# Minibinder design against a pentapeptide repeat-containing protein from Cyanobacteriota

Target sequence: MVLLQTFVNVDFNGKNLSGEDFSGANLSGANLSGADLTGADLSDADLSGANLSGADLSLANLNLANLNRANLSHAELIAADLVGTDLRGADLRKADLKGANLSGADLRGADLTGVKLIQVRLKDADLRGARLDRVKFRNSDLRGVRLLGESTAQT

Starting binder: PSALIGAEIWRVPVTPEEYELLDKASREGEPEEIPEVREVAARLFERALELEPVDVDADIIALGVFQLGDDTVMVFKEENDGSKDPLLVARIR

Predicted complex (target, then binder):
Amino acid sequence: MVLLQTFVNVDFNGKNLSGEDFSGANLSGANLSGADLTGADLSDADLSGANLSGADLSLANLNLANLNRANLSHAELIAADLVGTDLRGADLRKADLKGANLSGADLRGADLTGVKLIQVRLKDADLRGARLDRVKFRNSDLRGVRLLGESTAQT
Amino acid sequence: PSALIGAEIWRVPVTPEEYELLDKASREGEPEEIPEVREVAARLFERALELEPVDVDADIIALGVFQLGDDTVMVFKEENDGSKDPLLVARIR
């Protein structure tokens, strides 16, 4: 399959994709549940609506990726790079974000219920409308975050 | 503070009743939607403003986010040996 082909709705459940180069790829709607994406390059990728539940994205580069409404529940995102990532409406429940860099990420409407934010950078992230109930914080940078105020209304 | 960078944090004395209300609401979801819970949060913030901010070197667990006048305020419990007093109140930039 050539790189200009879409991975839309591809079934990569449980696949070993460690270190793969998916930069700029179209993975919208893909089933990546339980996949090993450790150290993968997903920068600028379209992962909107993808199922990443239980995936291991530790050390992955997700900078500027589109994860709008993605399922990241139970995902491992340890030390992942998520700078400027679109996470609007994403399900992050029970994800492990230890050491992740979410600076400038768009988390409006994301579900972070019960997530552990240990050594997480959230500088300038947009958390308006996000669910923060029972979130654990330790050594995390919230400078410049938006927490309340008008989020994008549906039109 | 070491738990949160860029916030003012206070250790605020609470009654057992105030603690239980906030803790229960956080477990059941949407604590900011419950008027009685918002009133407790407002009282805690008023107490906080009469105290000195502290540095916190511990895990903290969010019990709710509240808009209290012009201030965005979070209430936390410090994860410790089961103590229910004090709670932490943070004013977010």

All structures and binding effects here are model predictions, and experiments might show otherwise.

## 1. S26T+E79D

Given S26T+E79D, the model expected diminished binding. In the binder's first helix, Ser26 had hydrogen-bonded to target Arg134, whereas Thr26 only grazed it and Asp133. The shorter loop residue Asp79 kept the salt bridge to target Lys136 but no longer packed against it. Either loss could have mattered.

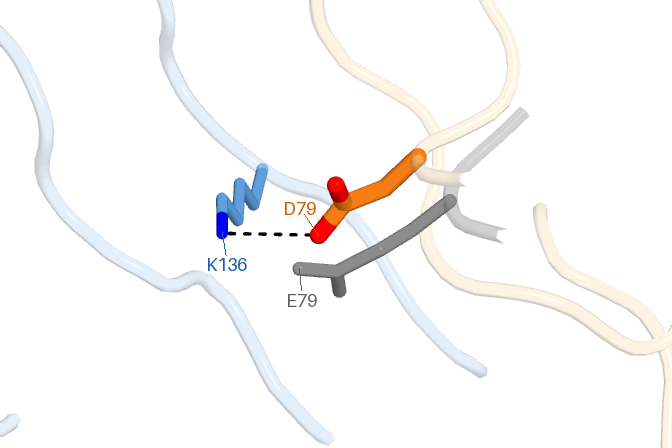
E79D beside target Lys136, with the old side chain gray, the new one orange and the target blue. Only one of the repeated predictions is pictured each time, with dashes for its possible hydrogen bonds; some don't hold up in repeat predictions, and the text doesn't count them.

## 2. I5V+S26A

For I5V+S26A, predicted binding worsened. In the binder's N-terminal loop, Val5 reproduced the contacts of Ile5 with target Ser140 and Asp141. Ala26 had no hydroxyl to bond with target Arg134, which was the likelier cost.

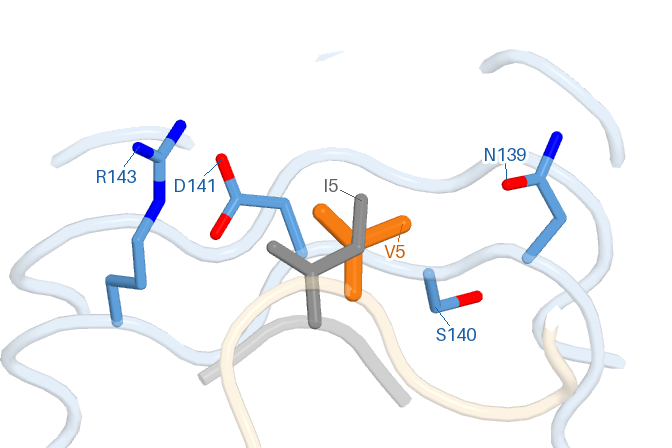
I5V with target Asn139, Ser140, Asp141 and Arg143.

## 3. I5K+E30R

Under I5K+E30R, computed affinity went up, and this variant became the parent sequence. Binder Lys5 stopped packing on target Ser140 but kept their backbone hydrogen bond and added one to Leu142. In a binder loop, Glu30 had made no lasting contact, while Arg30 lay against target Arg131, despite their like charges, and hydrogen-bonded to Asp133 through backbone. Either swap may have helped.

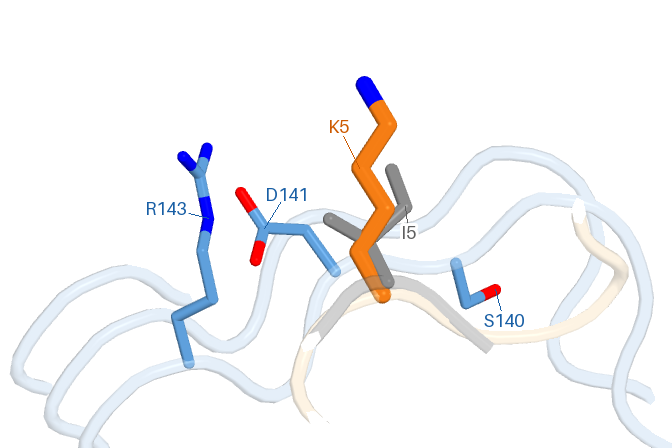
I5K with target Ser140, Asp141 and Arg143.

## 4. S2Y+R30F

Given S2Y+R30F, the model expected much weaker binding and could not place the binder reliably. Binder Ser2 had only brushed target Asn139, while Arg30 had engaged Arg131 and Asp133. Aromatic rings may have suited these polar surroundings poorly.

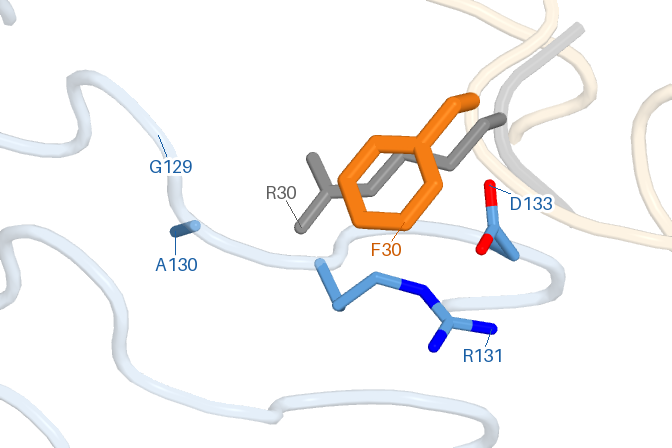
R30F with target Gly129, Ala130, Arg131 and Asp133.

## 5. K5R+K77N

With K5R+K77N, predicted binding held about level, and the parent sequence stayed. Binder Arg5 kept the backbone bonds and gained a salt bridge to target Asp141, but approached the positive Arg143, perhaps offsetting the gain. In the third strand, Asn77 removed the like-charge pairing of Lys77 with target Arg134. Binder Glu32 also came to rest on target Leu148.

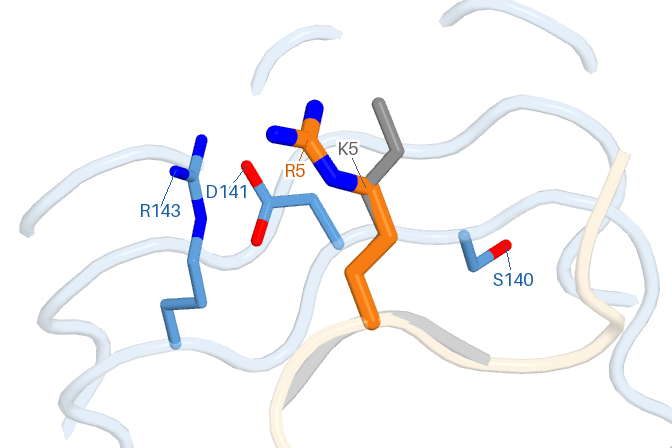
K5R with target Ser140, Asp141 and Arg143.

## 6. S2M+F76Y

Under S2M+F76Y, computed affinity fell sharply, and no dependable complex emerged. Phe76, in the binder's third strand, had packed against target Phe137, and a tyrosine hydroxyl may have been hard to bury there. Met2 could also have been responsible, since both replacements of binder Ser2 accompanied an uncertain placement.

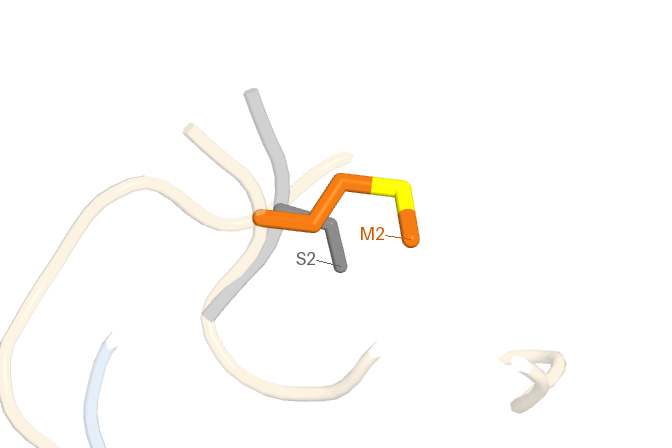
S2M, with no target residue near enough to be drawn.

## 7. L4V+I61W

Given L4V+I61W, the model expected greatly diminished binding. Binder Val4 still packed on target Phe137 and Leu142. In the second strand, Ile61 had touched both Arg134 and Lys136 of the target, but Trp61 touched only Lys136. Binder Asp23 and Ser26 also lost their salt bridge and hydrogen bond to Arg134, suggesting that the bulky ring had disturbed that arginine's site.

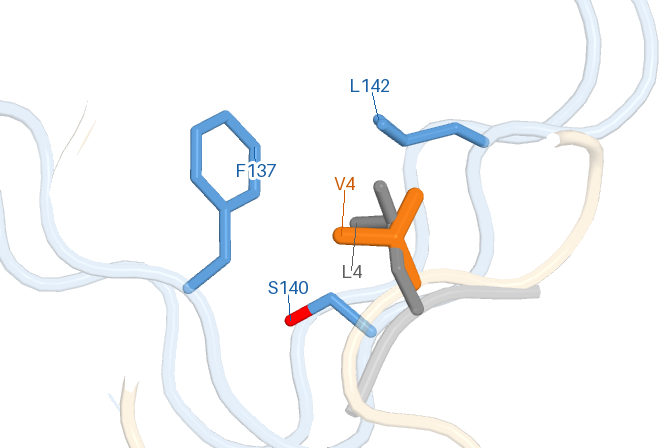
L4V with target Phe137, Ser140 and Leu142.

## 8. E33I+E79L

For E33I+E79L, predicted binding worsened greatly. Binder loop position 33 made no persistent target contact with either side chain. Leu79 lay against target Lys136 but could not form the salt bridge Glu79 had made. That loss probably contributed, although an effect of Ile33 on the binder itself remained possible.

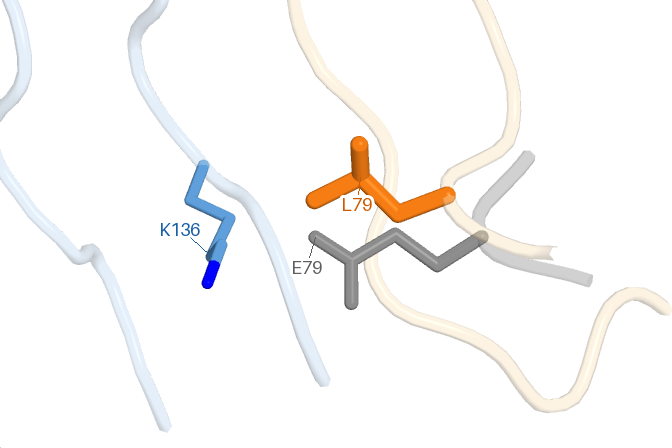
E79L beside target Lys136.

## 9. D57E+E79F

Under D57E+E79F, computed affinity went down. Binder loop residue Asp57 had formed a salt bridge with target Arg138, which the longer Glu57 failed to keep despite having the same charge. Phe79 gave up the bridge to target Lys136 and hardly reached it. Both lost charge pairs were plausible causes.

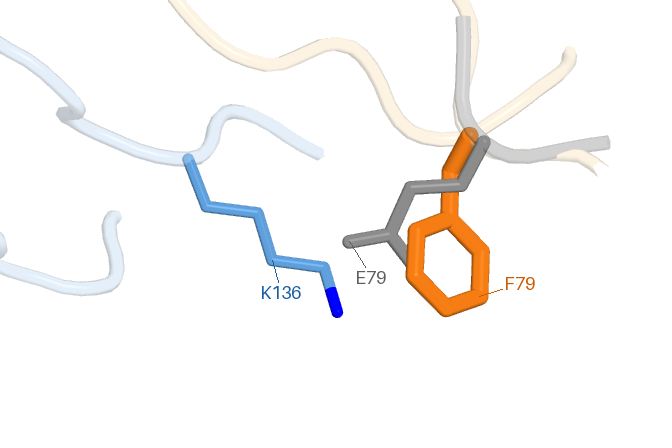
E79F beside target Lys136.

## 10. R30G+E79K

Given R30G+E79K, the model expected far poorer binding and left the binder's position unresolved. Gly30 removed the side chain that had rested on target Arg131, and Lys79 put a positive charge where Glu79 had paired with target Lys136. Repulsion and a looser loop were both possible explanations.

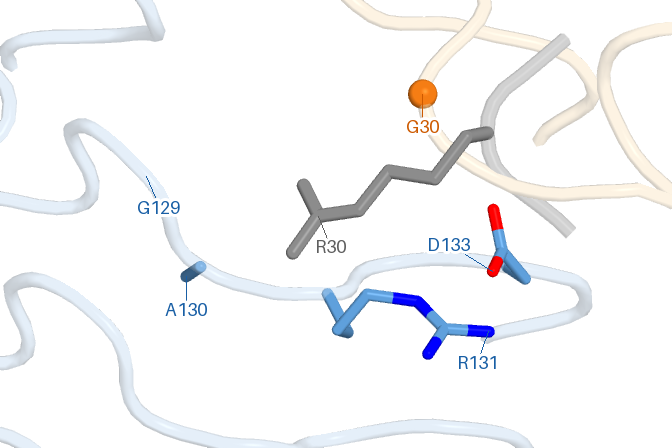
R30G with target Gly129, Ala130, Arg131 and Asp133.

## 11. D23E+K77Q

With D23E+K77Q, predicted binding worsened. Glu23, in the binder's first helix, preserved the salt bridge to target Arg134, and Gln77 removed a positive charge nearby. However, binder Ser26 lost its hydrogen bond to that arginine. Since the variant with Asn77 had been tolerated, the longer acid seemed the likelier cause.

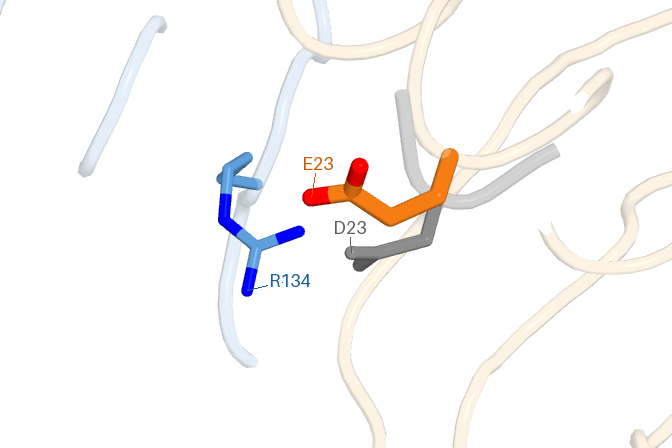
D23E beside target Arg134.

## 12. R30Y+I60T

Under R30Y+I60T, computed affinity dropped steeply, with no trustworthy binding arrangement. Ile60, in the binder's second strand, had both packed against target Phe137 and hydrogen-bonded to it backbone to backbone. Threonine offered less nonpolar surface for that ring. Tyr30 also replaced the arginine that had met target Arg131, so the blame could not be assigned.

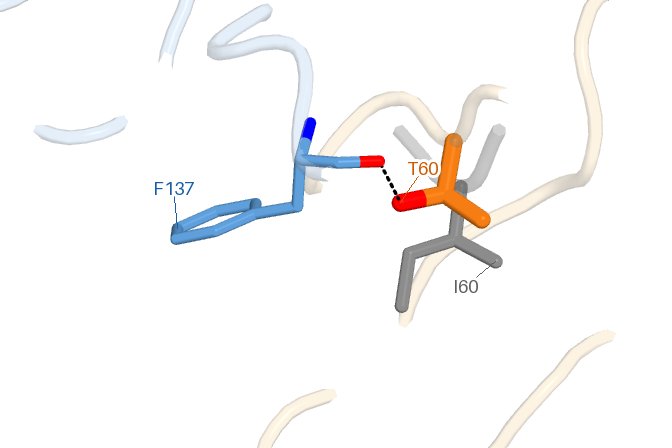
I60T beside target Phe137.

## 13. L22M+A62N

Given L22M+A62N, the model expected improved binding, and the variant became the parent sequence. In the binder's second strand, Asn62 kept the backbone bonds of Ala62 to target Arg134 and Val135. It also packed on Val135 and hydrogen-bonded to the backbone of target Leu132, a good use for an amide beside a strand edge. These additions probably explained the gain, as helix position 22 made no lasting target contact before or after.

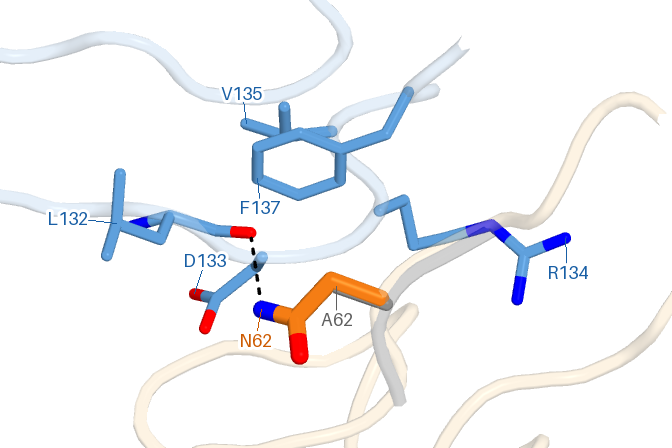
A62N with target Leu132, Asp133, Arg134, Val135 and Phe137.

## 14. I60D+T72P

For I60D+T72P, predicted binding was much worse, and the complex could not be modelled with confidence. Binder Asp60 put a charge where isoleucine had covered target Phe137. Pro72 replaced a threonine that had packed on target Leu147 and, lacking a backbone NH, may have disrupted the binder's third strand.

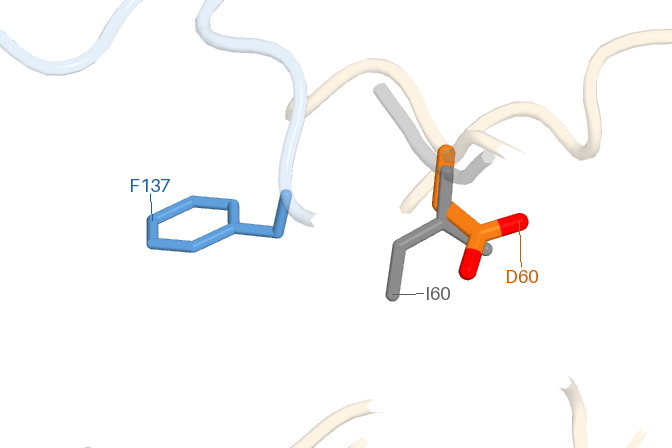
I60D beside target Phe137.

## 15. K5E+T72V

Under K5E+T72V, computed affinity held roughly steady, and the parent sequence was retained. Despite the reversed charge, binder Glu5 kept the backbone bonds to target Ser140 and Leu142 and the packing on Asp141, suggesting that charge mattered little there. Val72 extended its packing from target Leu147 to Leu148 without a net benefit.

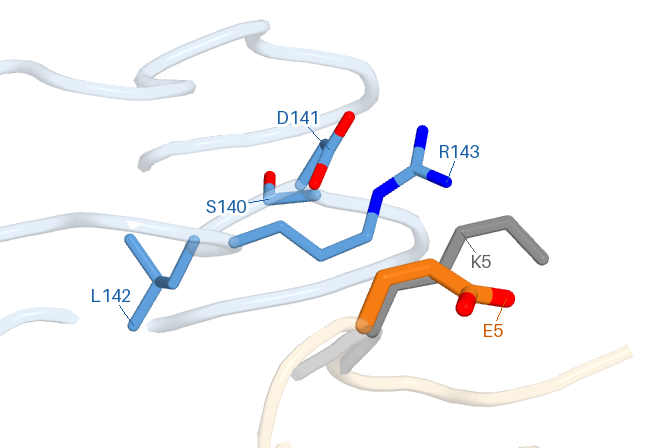
K5E with target Ser140, Asp141, Leu142 and Arg143.

## 16. P1Q+E50R

Given P1Q+E50R, the model expected improved binding, and both swaps were kept. At the binder's N-terminus, Pro1 had skimmed target Asn139, and Gln1 skimmed Arg138 instead. Position 50, in the second helix, had no stable target contact either way. The contacts did not explain the gain.

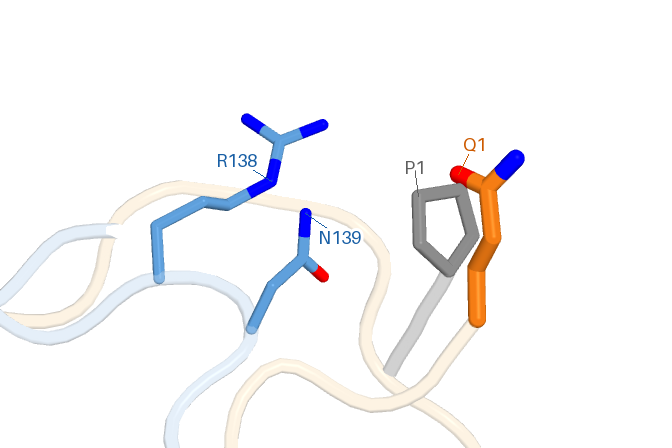
P1Q with target Arg138 and Asn139.

## What the predictions favored

The best design carried P1Q, I5K, L22M, E30R, E50R and A62N. It had a confidently modelled interface and far better predicted binding than the starting binder.

Final sequence: QSALKGAEIWRVPVTPEEYELMDKASREGRPEEIPEVREVAARLFERALRLEPVDVDADIINLGVFQLGDDTVMVFKEENDGSKDPLLVARIR

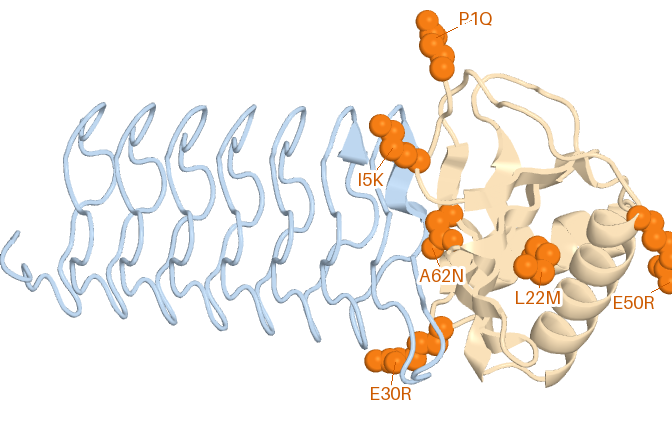
The final complex, with the target pale blue, the binder pale orange and the side chains that differ from the start as orange spheres.

The predictions favored a binder anchored by backbone hydrogen bonds, from positions 60 and 62 to the target's Arg134–Phe137 strand and from positions 3 and 5 to its Asn139–Leu142 loop. Asparagine at 62 added a bond to target Leu132, while position 5 appeared to accept a long side chain of either charge. Nonpolar binder residues Leu4, Ile60, Met74 and Phe76 surrounded target Phe137, and Val65, Thr72 and Ile92 covered target Leu147.

The target's basic residues appeared to need partners of the right length as well as the right charge. The model preferred binder Asp23 and Ser26 for Arg134, Glu79 for Lys136, and Asp57 for Arg138, which Asp59 also bridged. Arginine was the favored residue at binder position 30, even beside target Arg131.

The predictions argued against polar groups facing target Phe137, bulk at binder position 61, proline at 72, large side chains at 2, and replacing Ser26, Arg30 or Glu79. Because every variant carried paired swaps, these preferences for single positions remained inferences.